User: The target is Flavin reductase like domain-containing protein: MSFDDFTALVDSPVYVVTASADGQRAGCLVGFAGQCSLQPERFVVWLSTANHTYLVARQATVLAVHLLPQDHSLAERFGARCGADADKFDGLDWTEGPEGTPLLTDAVARFTGQILDRFDGGDHIGFLLAPLTVDANGGTPLSLHQTLDITAGHPA

The starting minibinder is: SNLPFSDEEFDIIEDIWDAAEAGDYELAYEYYIELLESQLERKGELTERDIGQAEYVFVNILKQFQ

Co-folded model of the target and the binder:
Amino acid sequence: MSFDDFTALVDSPVYVVTASADGQRAGCLVGFAGQCSLQPERFVVWLSTANHTYLVARQATVLAVHLLPQDHSLAERFGARCGADADKFDGLDWTEGPEGTPLLTDAVARFTGQILDRFDGGDHIGFLLAPLTVDANGGTPLSLHQTLDITAGHPA
Amino acid sequence: SNLPFSDEEFDIIEDIWDAAEAGDYELAYEYYIELLESQLERKGELTERDIGQAEYVFVNILKQFQ
Repeated sequence: MSFDDFTALVDSPVYVVTASADGQRAGCLVGFAGQCSLQPERFVVWLSTANHTYLVARQATVLAVHLLPQDHSLAERFGARCGADADKFDGLDWTEGPEGTPLLTDAVARFTGQILDRFDGGDHIGFLLAPLTVDANGGTPLSLHQTLDITAGHPA
Repeated sequence: SNLPFSDEEFDIIEDIWDAAEAGDYELAYEYYIELLESQLERKGELTERDIGQAEYVFVNILKQFQ
């Protein structure tokens, strides 16, 4: 019995986290995230140190966190390997939020968060977020178990 | 905060990324060696965890482009 036997049973929403800093924008599929305080409201996302989005996010002050629709197109776009594609935002419906942070129009729901602190989790860095803005379009969010075939391009 | 890499070392990681993106995998490896050297100089020794974290970064960056 290994820890993988435990984690294989855990399901959660899958997220796209976006960031902008120094004229660069980035985003990636994220499986490690969750609310960690009710009062004050706090949320943590975990970004791999090997992911380009982390390299942009370490310079950022705001992140955007998106719940995805059941259609796998957003998860596939943000889960794809960088070497095989053009700009992930090209041809996508998105707008600029605080500090230029990309906001995905087709998300089920999204929030922007002020980065308060960072934590060493091992191969992922946790970003503690205080919510700034919240938008919801409605719908059932895509889950991690529904996307198990997409993770080849990014550690999650 | 107790992050696995210094700001200077994250700059080296960006160099690894840029080299791999350009298809220059020899240069990416040279930067990976520079990353290990920077950690050794800063910490005095490298633990199994330190080596594992640097290796994780290098291997997974290269996977993005291969």

Reply: All structures and binding changes described here are computational predictions, not experimental observations.

User: What does the first trial, W17->Y in the binder, do?

Reply: Predicted affinity rises, and this design becomes the reference. In the binder's first helix, W17 rests against target H52, L55 and C82. Tyrosine keeps the first two contacts and adds a hydrogen bond to the target's G83 backbone, so a smaller ring with a polar tip may fit better. Binder Q64 also gains a hydrogen bond to the target's A50 backbone, while binder F65 leaves target C82.

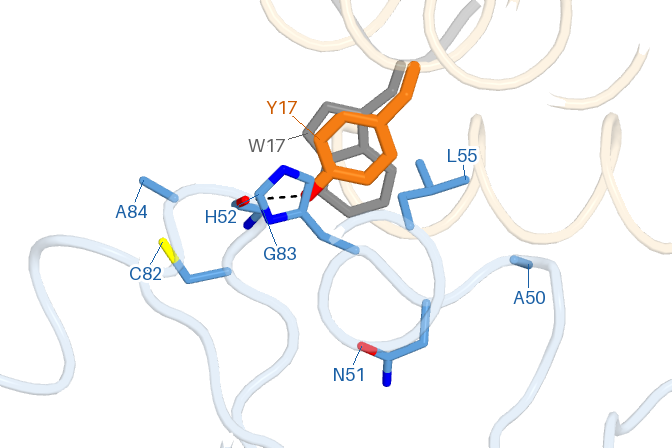
W17->Y is shown near target H52, L55 and G83, with the old side chain gray, the new one orange and target residues blue. Each close-up shows one of several predicted models, with close polar atoms joined by dashes; the text follows the consensus of the predictions, so the two can differ.

User: What about I16->M/R49->T?

Reply: The pair is predicted to boost binding and is carried forward. Binder position 16, in helix 1, has no stable target contact before or after. In helix 3, threonine gives up R49's salt bridge to target D120. The contacts don't explain the gain, and this trial cannot separate the two changes.

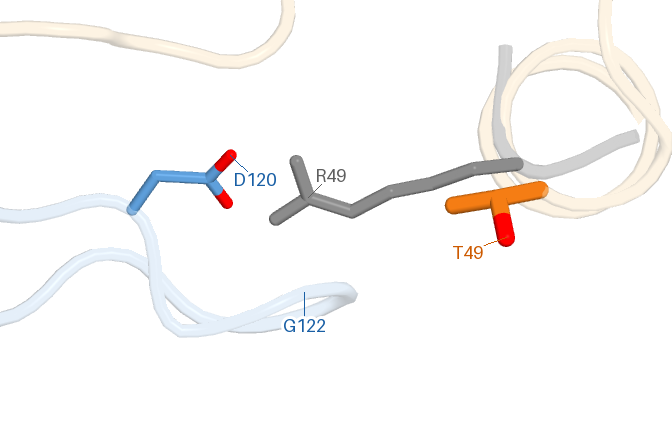
R49->T is shown beside target D120 and G122.

User: How does E14->Q fare?

Reply: Predicted affinity is essentially unchanged, so E14 stays. This helix 1 glutamate only grazes target L55, R58 and Q59, and glutamine similarly skims H52 and L55. Binder D7 loses a backbone hydrogen bond to target R58 at no evident cost.

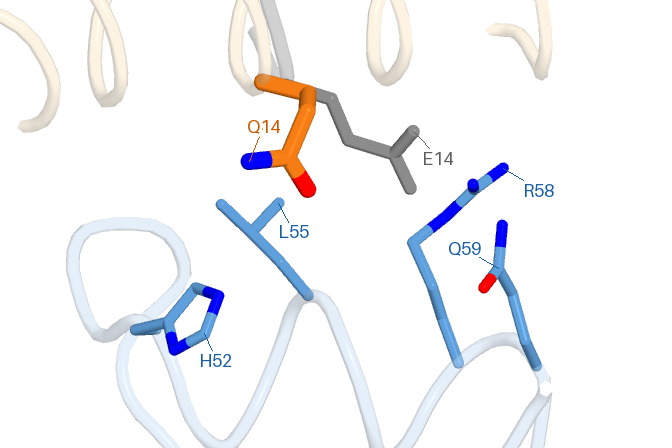
E14->Q is shown with target H52, L55, R58 and Q59.

User: And Q53->L?

Reply: It brings a predicted gain and joins the reference. Glutamine in helix 3 hydrogen-bonds to the target's G122 backbone, whereas leucine lies against both G122 and D123. Nonpolar packing along this loop seems worth more than the hydrogen bond, even though binder V57 loses contact with target T49.

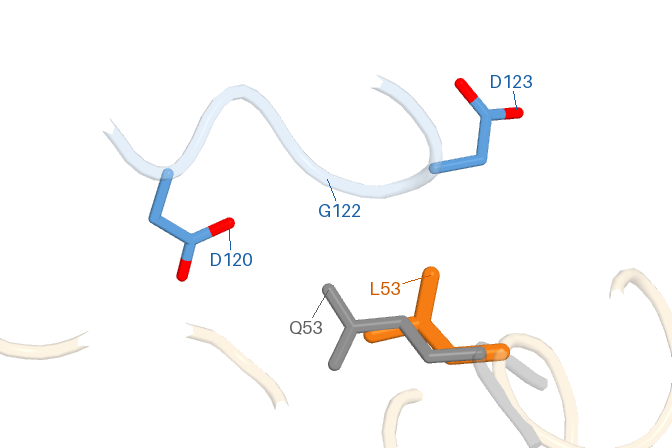
Q53->L is shown against target D120, G122 and D123.

User: What happens with L53->I?

Reply: Predicted affinity falls sharply, so leucine remains. Isoleucine reaches target G122 but not D123, and binder D11 loses a salt bridge to target R58. Since the two side chains are isomers, shape probably matters: branching nearer the backbone may fit this loop poorly.

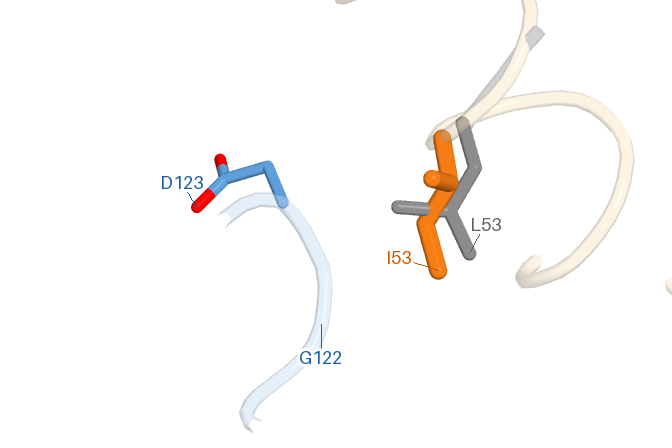
L53->I is shown next to target G122 and D123.

User: What does F65->N do?

Reply: The predicted effect is strongly negative, and F65 stays. Near the end of helix 3, its ring covers target G83, while asparagine merely brushes C82. Binder L53 also loses contact with target G122. A small polar group apparently cannot replace the broad ring.

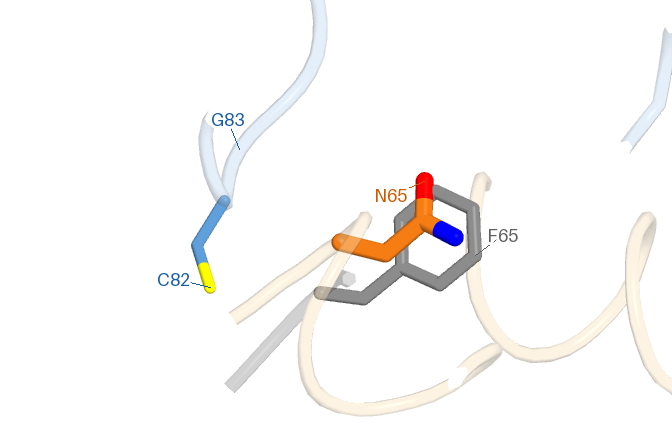
F65->N is shown by target C82 and G83.

User: How about F10->Y?

Reply: It badly underperforms in silico and is dropped. F10, in helix 1, nestles against target T49, Y54 and R58. The tyrosine variant cannot be placed reliably on the target, so its contacts are unknown. There may be no room for the added hydroxyl.

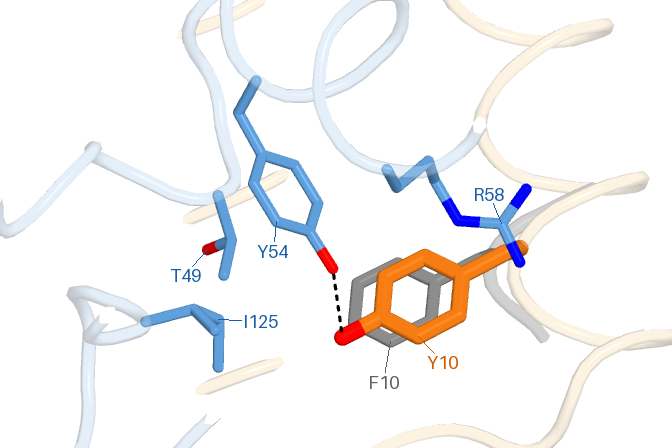
F10->Y is shown among target T49, Y54, R58 and I125.

User: And K63->R?

Reply: The predicted effect is about neutral, so the reference keeps K63. This helix 3 lysine has no lasting target contact. With arginine there is a backbone hydrogen bond to target R81, which seems to add little.

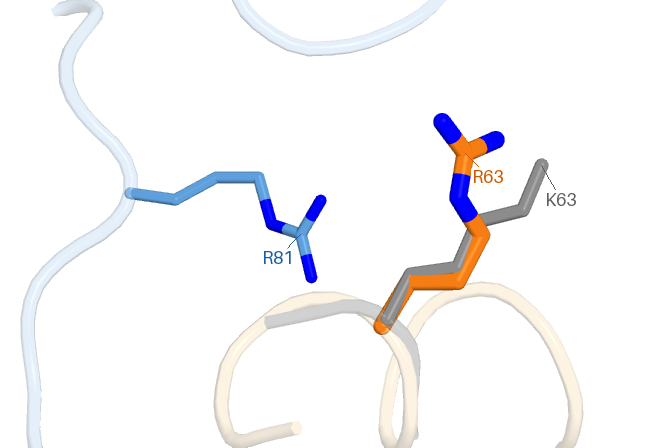
K63->R is shown with target R81.

User: What comes of Q64->I?

Reply: There is a large predicted loss, and Q64 is retained. From helix 3, glutamine hydrogen-bonds to the target's A50 backbone. Isoleucine's side chain cannot, and it only grazes target A50, R81 and G83, probably too little packing to compensate.

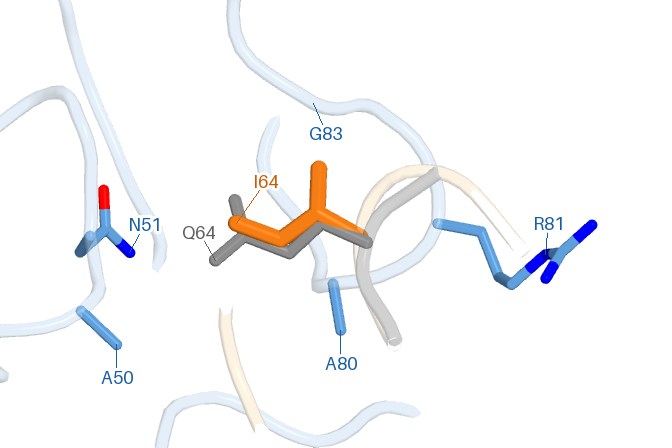
Q64->I is shown near target A50, R81 and G83.

User: What about the binder reversion T49->R?

Reply: It outperforms the reference in silico and replaces it. Threonine makes no stable contact, whereas arginine restores the salt bridge to target D120. Binder V57 also regains contact with the target's own T49. This suggests that I16->M drove the earlier paired gain, though the arrival of L53 since then leaves that uncertain.

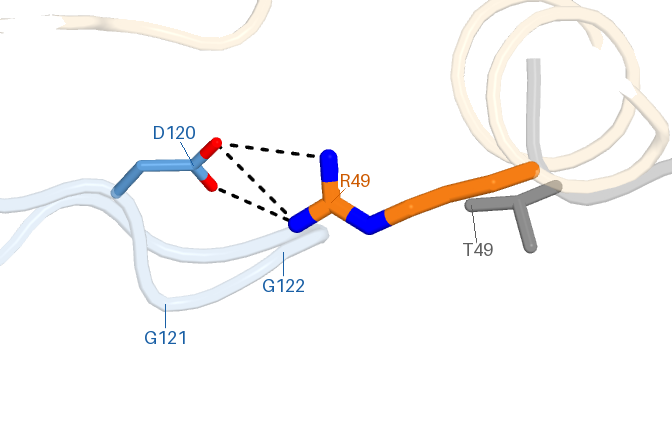
T49->R is shown beside target D120, G121 and G122.

User: How does F10->D turn out?

Reply: It is predicted to diminish binding, so F10 stays. Aspartate still touches target Y54 and R58 and hydrogen-bonds to Y54, but loses target T49, which binder F5 now contacts. Binder D7 loses both its salt bridge and its backbone hydrogen bond to target R58. Together with the tyrosine trial, this suggests a preference for a wholly nonpolar ring.

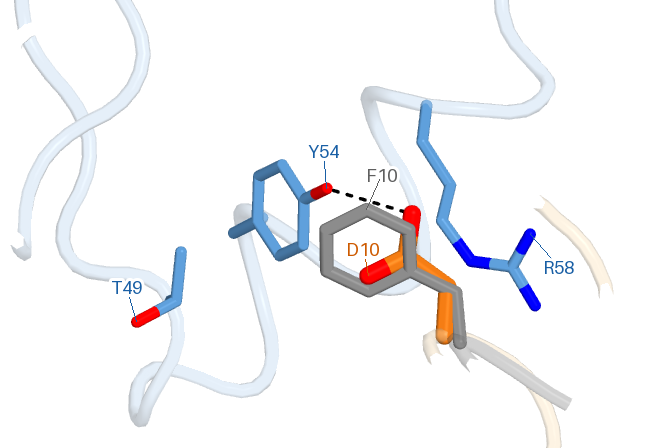
F10->D is shown with target T49, Y54 and R58.

User: And Y17->S?

Reply: Predicted affinity falls steeply, and tyrosine is kept. In the reference, Y17 leans on target H52 and L55, while the serine variant yields no trustworthy bound structure. Serine is probably too short to cover the patch that both tryptophan and tyrosine reach.

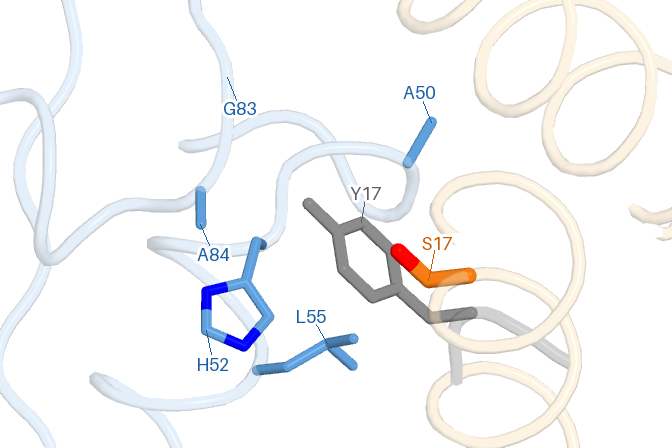
Y17->S is shown near target H52, L55 and G83.

User: What does S1->Q/N2->R do?

Reply: The pair gives a predicted loss and is set aside. In the binder's opening loop, glutamine loses serine's light touch on target R118, while position 2 only skims target D120 either way. Binder L3 leaves target F119, and binder E14 loses a salt bridge to target R58. Neither change can be blamed alone.

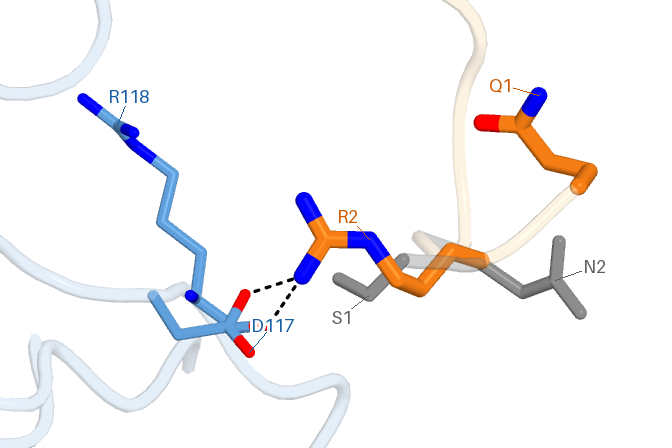
S1->Q/N2->R is shown near target D117 and R118, with the old binder overlaid on the new pose.

User: How about R49->K?

Reply: It is predicted to diminish binding greatly, so arginine remains. Lysine still pairs with target D120, so charge alone seems insufficient. The visible losses lie elsewhere: binder L3 against target F119, and the D7 backbone hydrogen bond and E14 salt bridge from the binder to target R58. Arginine's longer reach may allow a better overall seating.

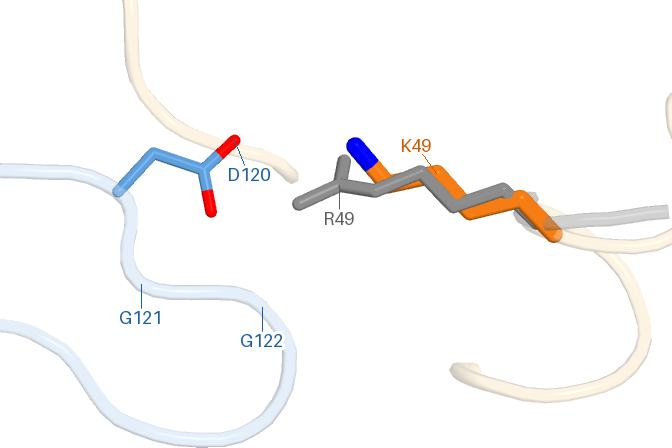
R49->K is shown by target D120, G121 and G122.

User: What happens with E14->K?

Reply: The predicted effect is negative, and E14 stays. In the current reference it contacts target L55 and forms a salt bridge with R58. Lysine only brushes target Q24 and L55, and binder D7 loses its backbone hydrogen bond to R58. Since neutral glutamine is tolerated in an earlier reference, positive charge near R58 may be the problem.

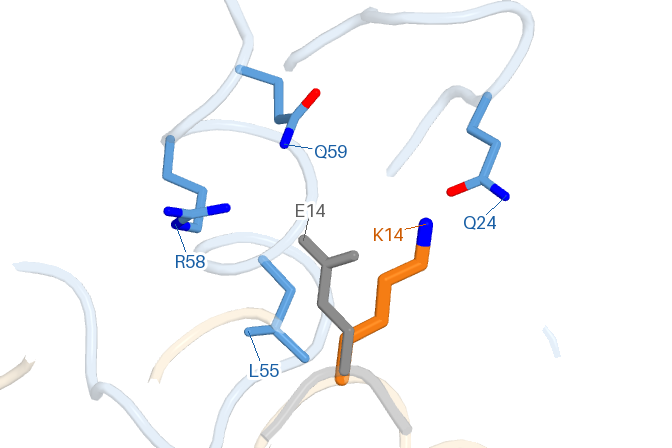
E14->K is shown with target Q24, L55, R58 and Q59.

User: And D11->L/F65->M?

Reply: The predicted loss is large, and neither change is kept. Leucine in helix 1 removes D11's salt bridge to target R58, and methionine loses F65's now faint contact with target G83 and A84. Neither new residue engages the target steadily. Binder L3, D7 and F10 also each lose an interaction, with target F119, R58 and T49 respectively. Either change, or both, could be responsible.

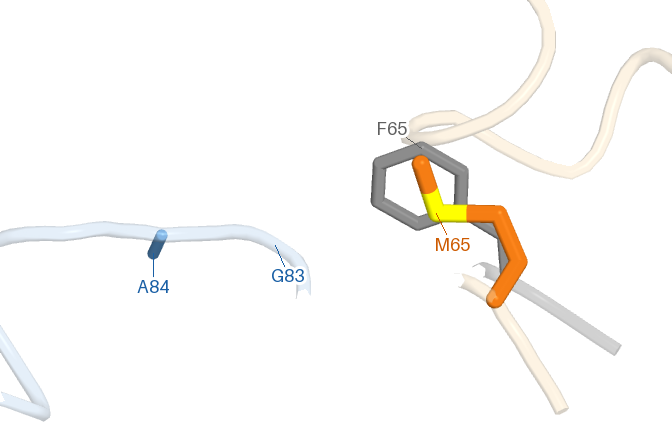
F65->M is shown beside target G83 and A84.

User: Which design is best overall?

Reply: The best carries I16->M/W17->Y/Q53->L, with R49 restored. It far outperforms the starting design in silico, and its interface is predicted with confidence.

Its sequence is: SNLPFSDEEFDIIEDMYDAAEAGDYELAYEYYIELLESQLERKGELTERDIGLAEYVFVNILKQFQ

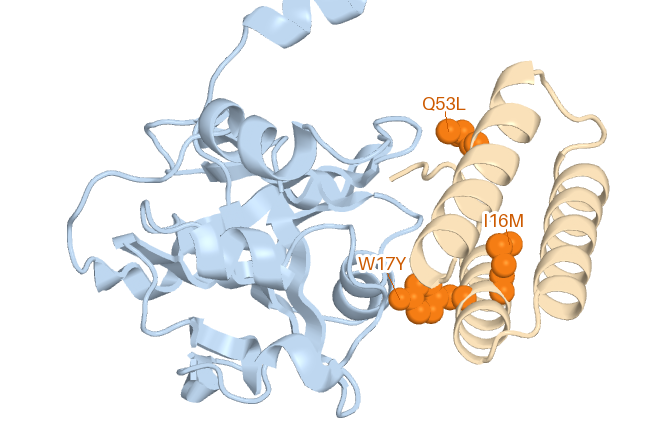
The final complex is shown with the target pale blue, the binder pale orange and side chains that differ from the start as orange spheres.

User: What does this target want from a binder?

Reply: On binder helix 1, the predictions favor phenylalanine at 10 against target T49, Y54 and R58, and tyrosine at 17 against target H52 and L55. The binder's acidic D7, D11 and E14 all pair with target R58.

On helix 3, they favor arginine at 49 for target D120, leucine at 53 along target G122 and D123, and glutamine at 64 for the target's A50 backbone. Binder F65 appears worth keeping despite its light contact. Binder L3, P4, Y56, V57 and I61 add packing, and Y56 hydrogen-bonds to target S48, but these positions are untested.

The predictions disfavor polar groups at binder position 10, small polar residues at 17 or 65, positive charge at 14 and a nonpolar replacement at 64. Even conservative changes deserve caution, since F10->Y, R49->K and L53->I each bring a large predicted loss.